How does a small helical protein grip a surface where acidic and basic side chains lie among aromatic rings and small nonpolar groups? Burying a charge costs it its water, so shape and charge have to be matched together. The target here is a TetR family transcriptional regulator C-terminal domain-containing protein from a Solirubrobacterales bacterium, and the binder has 63 residues. All structures are modelled, and every effect on binding is a prediction drawn from them.

Target sequence: MSTQHKPRPPETPRRRPGRPPGADPRRPERREAILDGACRAILERGFPATRIADVAAAAGVSTGTVHYYFATKDDVLVAALKWASNRLLARVEEAADAPATRRLAQLLALSVPSPGENRDEYVLWIELWLRVLHQPDLLPDCEAISRRWREIFFTIVREGAERGEFAPVREPEEVADRLVALVDGLGFETVLGYRWTSPERMHERLIAFASEQLRVPVSSLALGR

Starting binder: MSPAARKRKAQALKNLKIAGKYFLVVTKAMIAQGFDLGNKPLVFEFENAQSAYKRAKHRYKEA

This is the structural model for those sequences.
Amino acid sequence: MSTQHKPRPPETPRRRPGRPPGADPRRPERREAILDGACRAILERGFPATRIADVAAAAGVSTGTVHYYFATKDDVLVAALKWASNRLLARVEEAADAPATRRLAQLLALSVPSPGENRDEYVLWIELWLRVLHQPDLLPDCEAISRRWREIFFTIVREGAERGEFAPVREPEEVADRLVALVDGLGFETVLGYRWTSPERMHERLIAFASEQLRVPVSSLALGR
Amino acid sequence: MSPAARKRKAQALKNLKIAGKYFLVVTKAMIAQGFDLGNKPLVFEFENAQSAYKRAKHRYKEA
């Protein structure tokens, strides 16, 4: 009785036998698992030492499965950073109806390389920045990810100014550009572990700068550390 | 062409075929849903696949 073979259900579509479940590129679950494995492999090994086989091992798939989605490890690095950035920014976009001060407070906190996903995403940025210097054809993808971050800063500053929540000391786009530049510079020092900075100190400096540039109280930007 | 240059060109062609195949799959998915730009996950995938394909073409041309 226990040795009886259970037949496949007859209602299974009469599709041709094909690739295993989860290999369909229109189903993103396998691609996302590969990108999660890629992040872990790159963060552990550094990008130069990471091979497609390491990504496959970290994701629990074959190298052929990785190559279904990605021709090169450069493609994997770009996709991993885009995926990591989108996950962080989605949390700010979920609160689009909140006051601009609250949205900016959340965005500033997410921009700090605190242990976990925030730090991991910043480390991937450093890897991509270095790679672009030696592979300039990656610059458009690097710019596209950076533009995504700059757009969300700009949107929040512009909307806050339009609604009277902010009184920017200069054009909203210029304020947003300065905020992004400060995030990049302070984040770089913080990830490297310079003795004069920490995630907490970087967060405080971002809040102070934004308060000054937008003429809002420091307390209005200190939500959700 | 040197043997090293032939090897680089062959690898660039292999990479182009991989990127091109996946871009075609994603393009077919976009067509099937009428190029709805509101389907943000699929549009994101399409843009990534397109960018990877363009880069692979460039590398093949330069190889």
């Amino acid at each position: 009785m226990s040795t009886q073979h259970k037949p496949r259900p007859p209602e299974t579509p009469r599709r041709r036998p094909g690739r295993p479940p989860g290999a369909d590129p229109r189903r993103p679950e396998r691609r996302e698992a590969i990108l999660d494995g890629a992040c872990r492999a790159i963060l552990e090994r550094g990008f130069p030492a990471t091979r497609i086989a390491d990504v496959a091992a970290a994701a629990g798939v074959s190298t052929g499965t990785v190559h279904y989605y990605f021709a090169t490890k450069d493609d994997v690095l770009v996709a991993a950073l885009k995926w990591a950035s989108n996950r962080l920014l989605a949390r700010v976009e979920e609160a689009a109806d909140a006051p601009a001060t609250r949205r900016l407070a959340q965005l500033l906190a997410l921009s700090v390389p605190s242990p976990g996903e925030n730090r991991d995403e910043y480390v991937l940025w450093i890897e991509l920045w270095l790679r672009v210097l030696h592979q300039p054809d990656l610059l458009p993808d690097c710019e596209a990810i950076s533009r995504r971050w700059r757009e969300i800063f700009f949107t929040i500053v512009r909307e806050g100014a339009e609604r009277g929540e902010f009184a920017p000391v200069r054009e909203p786009e210029e304020v947003a550009d300065r905020l992004v530049a400060l995030v990049d510079g302070l984040g770089f020092e913080t990830v490297l572990g310079y003795r004069w900075t920490s995630p907490e100190r970087m967060h405080e400096r971002l809040i102070a700068f934004a308060s000054e540039q937008l003429r809002v109280p420091v307390s209005s930007l200190a939500l959700g550390r | 062409m040197s043997p090293a240059a032939r090897k680089r060109k062959a690898q660039a062609l292999k990479n182009l075929k991989i990127a091109g195949k996946y871009f075609l799959v994603v393009t077919k998915a976009m067509i099937a849903q009428g190029f709805d730009l509101g389907n943000k996950p699929l549009v994101f995938e399409f843009e990534n696949a397109q960018s990877a394909y363009k880069r692979a073409k460039h590398r093949y041309k330069e190889a």

Every mutation is in the binder, and each variant is built on and compared with the baseline, the best design so far.

Q: I only have budget for variants that improve binding. Does one with aspartate in place of Tyr22, alanine in place of Val25 and asparagine in place of His58 qualify?

A: It doesn't; predicted binding falls sharply. In the baseline, Tyr22 rests against the target's Tyr68 and Tyr69, Val25 against its Pro25, and His58 against its Asp137. The variant finds no reliable binding position. Smaller side chains may give up too much packing, but their effects can't be separated.

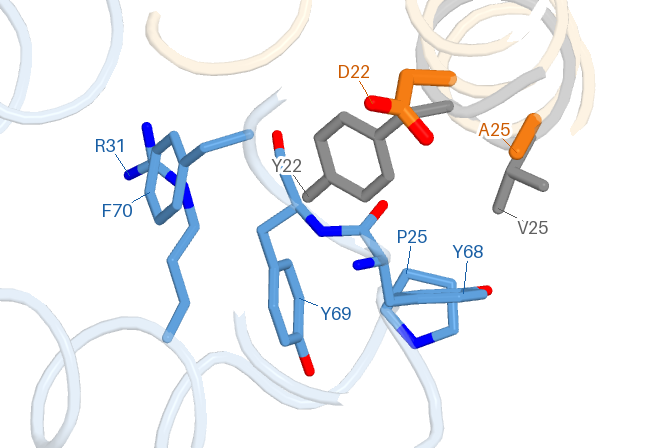
Aspartate in place of Tyr22 and alanine in place of Val25, laid onto the baseline pose near Pro25, Tyr68 and Tyr69, with old side chains gray, new ones orange and target residues blue. Dashes in these pictures mark polar contacts in a single prediction; the text goes by what most predictions agree on, which may be fewer bonds.

Q: Does combining tryptophan in place of Tyr22, glutamine in place of Phe44 and asparagine in place of His58 sacrifice binding strength?

A: Yes, predicted strength drops steeply, and the complex can't be modelled with confidence. Tryptophan may be too bulky beside the target's tyrosines, or glutamine may replace poorly the ring lying on its Lys82 and Asn86. No single mutation can be blamed.

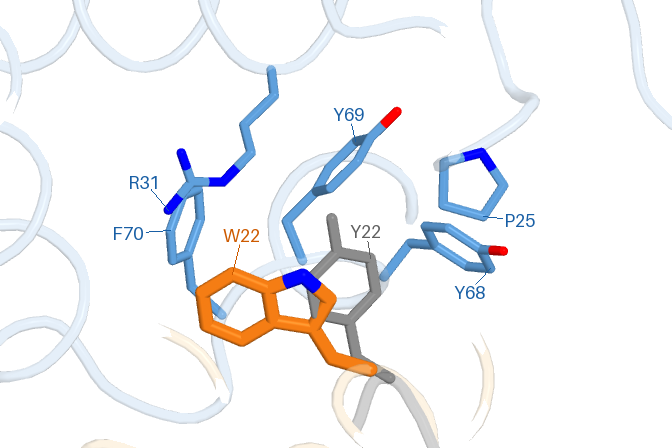
Tryptophan in place of Tyr22, overlaid on the baseline pose near the target's Tyr68 and Tyr69.

Q: So if I introduce only leucine in place of Phe44, does binding go down?

A: Yes, it is predicted to plunge, leaving no dependable pose. Leucine is still hydrophobic, so that property alone seems insufficient against the target's Lys82 and Asn86 in this baseline.

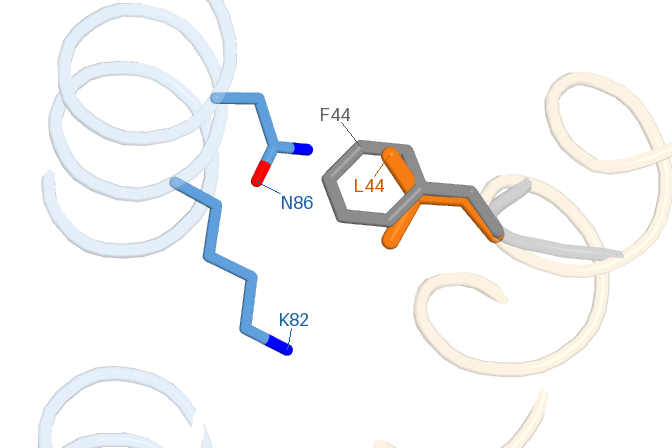
Leucine in place of Phe44, overlaid on the baseline pose beside the target's Lys82 and Asn86.

Q: Is the interaction likely to be reinforced by tryptophan in place of Asn15, aspartate in place of Glu45 and tyrosine in place of Arg59?

A: No, it is likely badly undermined, with no convincing docked model. In the baseline, Asn15 touches the target's Ala71 and Thr72, Glu45 pairs with its Arg31, and Arg59 forms salt bridges with its Asp74 and Asp137. Tyrosine can't supply that positive charge, though the other mutations may contribute.

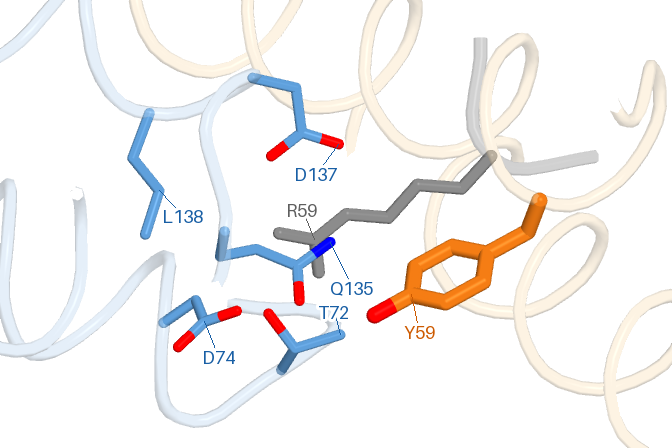
Tyrosine in place of Arg59, overlaid on the baseline pose near the target's Asp74, Gln135 and Asp137.

Q: True or false: glutamine in place of Asn48 strengthens binding.

A: False; computed binding gets much weaker and the pose becomes uncertain. Asn48 hydrogen-bonds to the target's Lys82. Glutamine carries the same amide one carbon farther out, which suggests that length matters here.

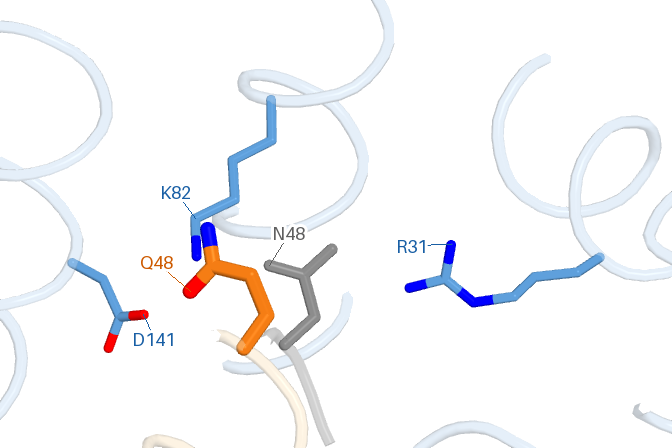
Glutamine in place of Asn48, overlaid on the baseline pose near the target's Arg31 and Lys82.

Q: I'm tempted to drop aspartate in place of Ala29 from the panel. Would that mean missing a better binder?

A: Yes, keep it; it is predicted to bind better and becomes the baseline. Alanine only grazes the target's Arg26, whereas aspartate forms a salt bridge with it. The binder shifts, so its Glu45 also pairs with Arg26, while its Val25 leaves the target's Pro25. Matching this loop's positive charge probably explains the gain.

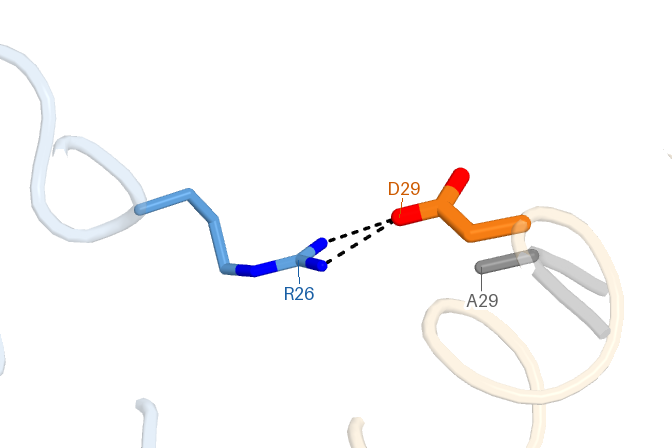
Aspartate in place of Ala29, beside the target's Arg26.

Q: Does isoleucine in place of Arg59 qualify for a budget reserved for improvements?

A: It doesn't; expected binding falls a long way, and no trustworthy pose emerges. Arg59 sits near a like charge, the target's Arg131, but its bridges to Asp74 and Asp137 apparently outweigh that repulsion. Isoleucine can form neither.

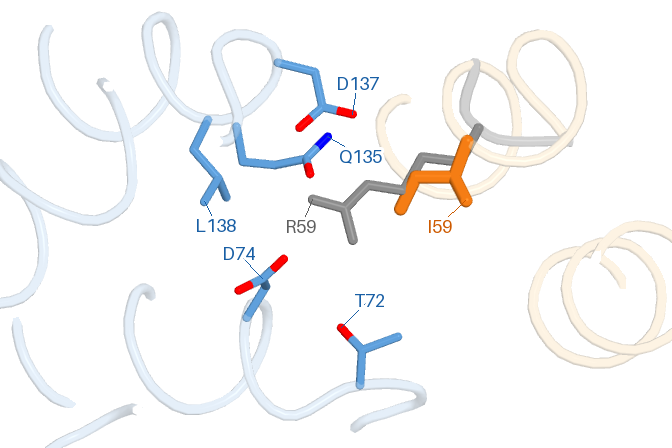
Isoleucine in place of Arg59, overlaid on the baseline pose near the target's Asp74 and Asp137.

Q: Does alanine in place of Ile18 sacrifice binding strength?

A: Yes, a great deal in the prediction, which no longer places the binder reliably. Ile18, on the first helix, packs against the target's Ala71. A lone methyl group is probably too small to maintain that nonpolar contact.

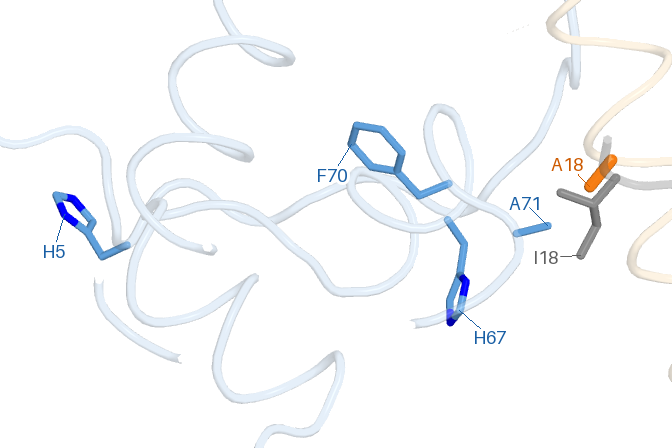
Alanine in place of Ile18, near the target's His67, Phe70 and Ala71.

Q: If I introduce isoleucine in place of Asn15, does binding go down?

A: Yes, modelled binding drops. Asparagine touches both Ala71 and Thr72 in a target loop, while isoleucine keeps only Thr72. Its branched, nonpolar shape may fit the loop less well.

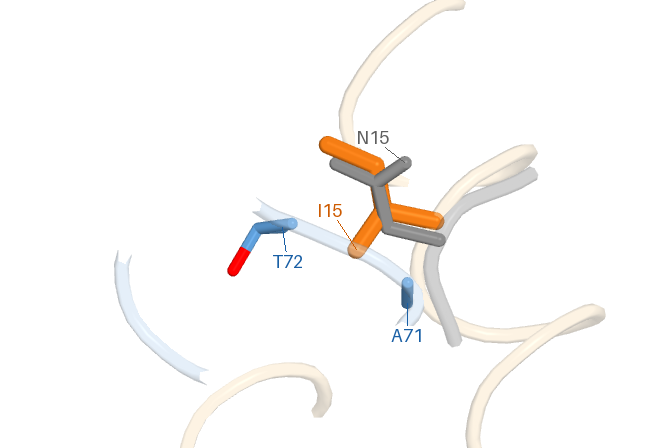
Isoleucine in place of Asn15, beside the target's Ala71 and Thr72.

Q: Is the interaction likely to be reinforced by aspartate in place of Asn48?

A: Yes, likely reinforced, and this variant is the new baseline. A hydrogen bond to the target's Lys82 gives way to salt bridges with both Lys82 and Arg31. Unlike glutamine, aspartate keeps asparagine's length and adds a complementary charge, a plausible reason for the difference. As the pose adjusts, the binder's Asp29 and Glu45 switch from the target's Arg26 to Arg27, and Phe44 loses contact with Lys82.

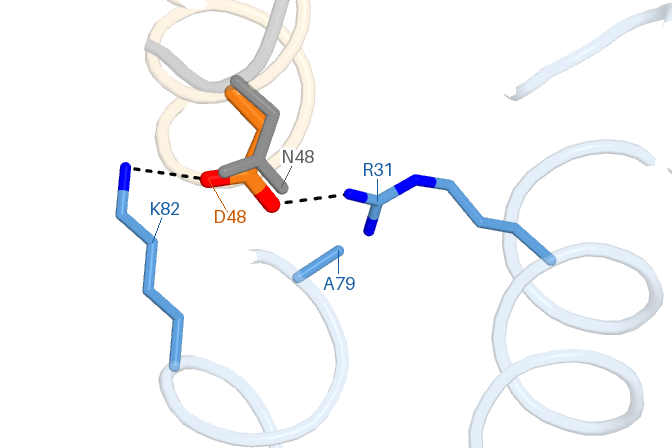
Aspartate in place of Asn48, near the target's Arg31, Ala79 and Lys82.

Q: True or false: glutamate in place of Leu24, isoleucine in place of Phe44 and lysine in place of His58 together strengthen binding.

A: True, predicted binding improves, and all three carry forward. Position 24 makes no lasting target contact before or after. Ile44 packs on the target's Lys82, whereas Phe44 lay on Asn86, and Lys58 only brushes the Asp137 that histidine rested on. The binder moves, returning Asp29 and Glu45 to the target's Arg26 and bringing Val25 against it. No one mutation earns the credit, but position 44 evidently needn't be aromatic in this setting.

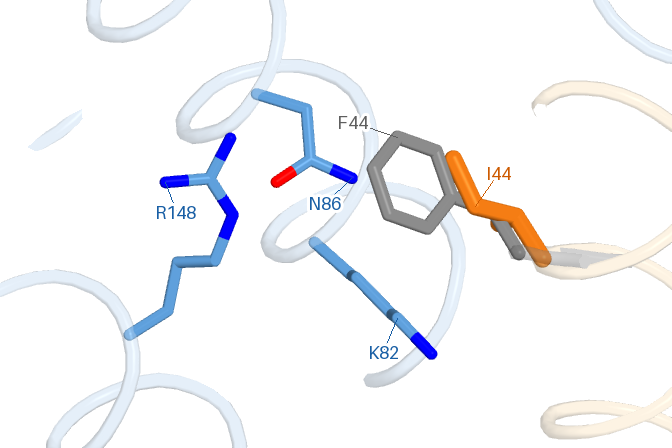
Isoleucine in place of Phe44, near the target's Lys82, Asn86 and Arg148.

Q: Would I miss a better binder by dropping the variant with arginine in place of Asp29, aspartate in place of Glu47 and leucine in place of Arg59?

A: No, drop it; computed binding declines severely. Arg29 loses the bridge to the target's Arg26, the shorter Asp47 loses one to Lys82, and Leu59 gives up those to Asp74 and Asp137 plus a hydrogen bond to Gln135. The binder's Lys58 picks up Asp137 in the shifted pose, apparently too little to offset the combined losses.

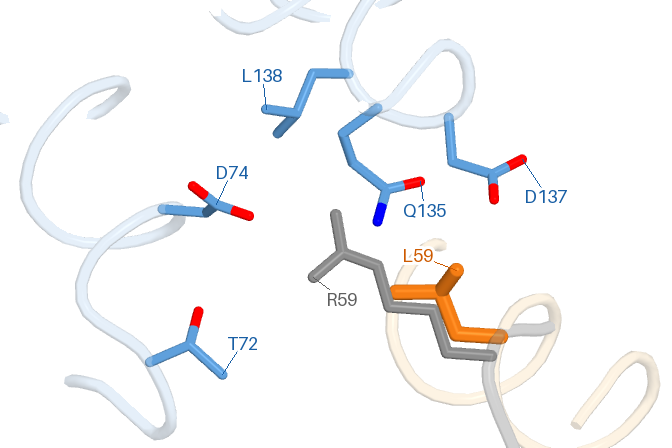
Leucine in place of Arg59, near the target's Asp74, Gln135 and Asp137.

Q: My budget covers only gains in binding. Does serine in place of Arg55 qualify?

A: It doesn't; predicted binding goes far down. Arg55, on the second helix, bridges the target's Asp75 and Asp141 while lying against Asp137 and Leu138. Serine scarcely reaches Asp141, and the binder shifts. This acidic patch seems to need both length and positive charge.

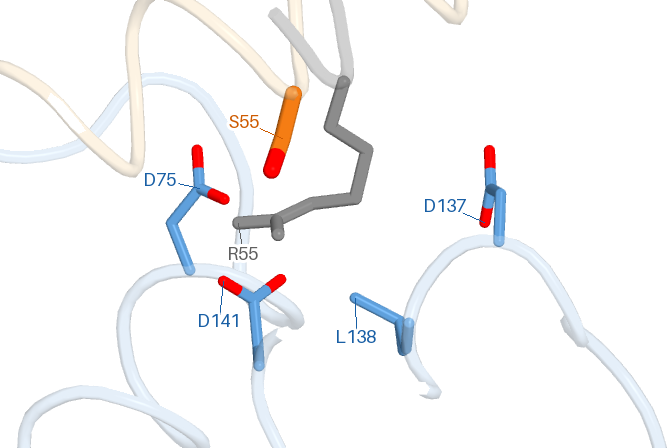
Serine in place of Arg55, near the target's Asp75, Asp137, Leu138 and Asp141.

Q: Does glutamine in place of Tyr22 sacrifice binding strength?

A: Yes, heavily, according to the model. Tyr22 packs on the target's Tyr68 and Tyr69 and now also hydrogen-bonds to Arg31. Glutamine touches Tyr69 and bonds to its backbone, but loses the other two partners. Tyrosine's particular pairing of ring and hydroxyl probably matters.

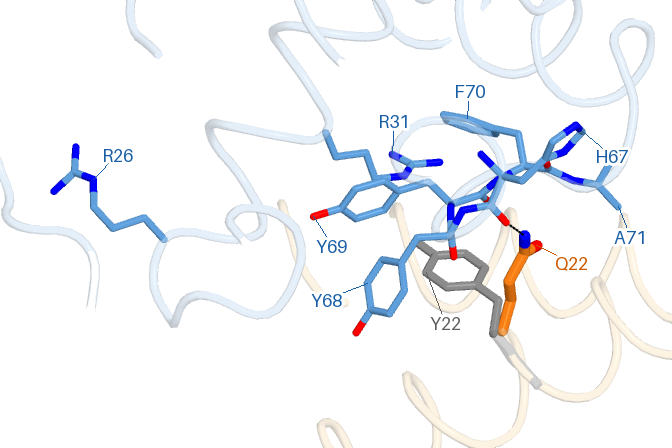
Glutamine in place of Tyr22, near the target's Arg31, Tyr68 and Tyr69.

Q: So if I introduce leucine in place of Glu47, does binding go down?

A: Yes, it is expected to drop. Glutamate forms a salt bridge with the target's Lys82, while leucine makes no stable contact. Since aspartate also lost this bridge, both reach and charge seem necessary for it.

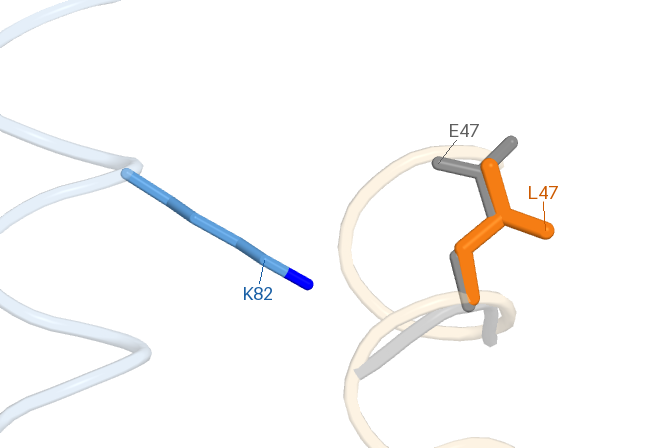
Leucine in place of Glu47, near the target's Lys82.

Q: Is the interaction likely to be reinforced by arginine in place of Lys58?

A: No, it is likely left as is, and the baseline stays. Lysine hardly meets the target's Asp137 and arginine has no consistent partner, so little appears to be at stake.

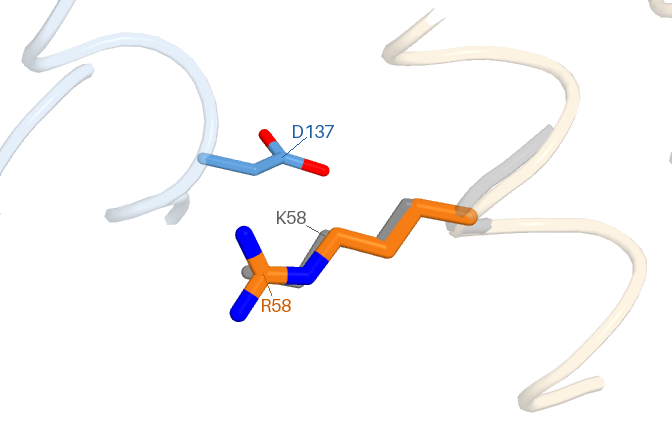
Arginine in place of Lys58, near the target's Asp137.

Q: True or false: aspartate in place of Glu45 strengthens binding.

A: False; predicted binding is essentially unchanged, so Glu45 stays. Aspartate trades the bridge to the target's Arg26 for bridges to Arg27 and Arg31. The binder's Tyr22 and Asp29 also turn to Arg27, and Val25 leaves Arg26. These neighboring arginines seem to offer comparable alternatives.

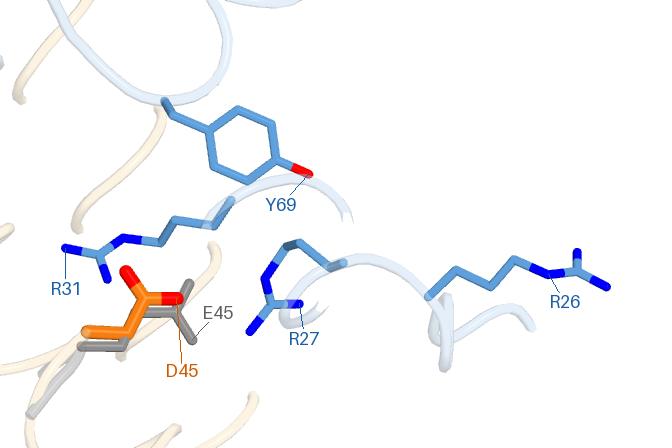
Aspartate in place of Glu45, near the target's Arg26, Arg27 and Arg31.

The best design overall carries Glu24, Asp29, Ile44, Asp48 and Lys58. It is predicted to bind far better than the starting binder, with a confidently modelled interface.

Final binder: MSPAARKRKAQALKNLKIAGKYFEVVTKDMIAQGFDLGNKPLVIEFEDAQSAYKRAKKRYKEA

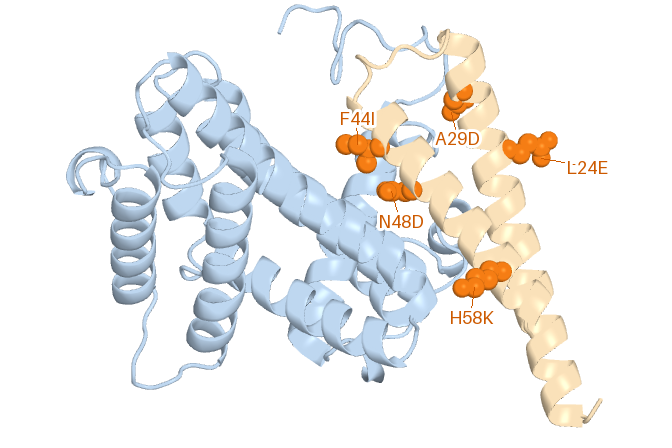
The final complex, with the target pale blue, the binder pale orange and side chains that differ from the start as orange spheres.

For this target, the predictions favor a binder that matches two oppositely charged patches. Acids suit the target's Arg26, Arg27, Arg31 and Lys82: aspartate at binder positions 29 and 48, glutamate at 47, and either at 45. Arginines at 55 and 59 suit its Asp74, Asp75, Asp137 and Asp141, with the binder's Ser51 adding a hydrogen bond to Asp141.

The binder's Asn15, Ile18 and Tyr22 supply close packing along the target's Tyr68 to Thr72. Position 44 depends on context, with isoleucine serving in the best design, and position 58 accepts lysine or arginine. The models argue against removing the charge at 47, 55 or 59, shrinking Ile18, giving up Tyr22's ring, lengthening the side chain at 48, or assuming that a more hydrophobic residue will fit better.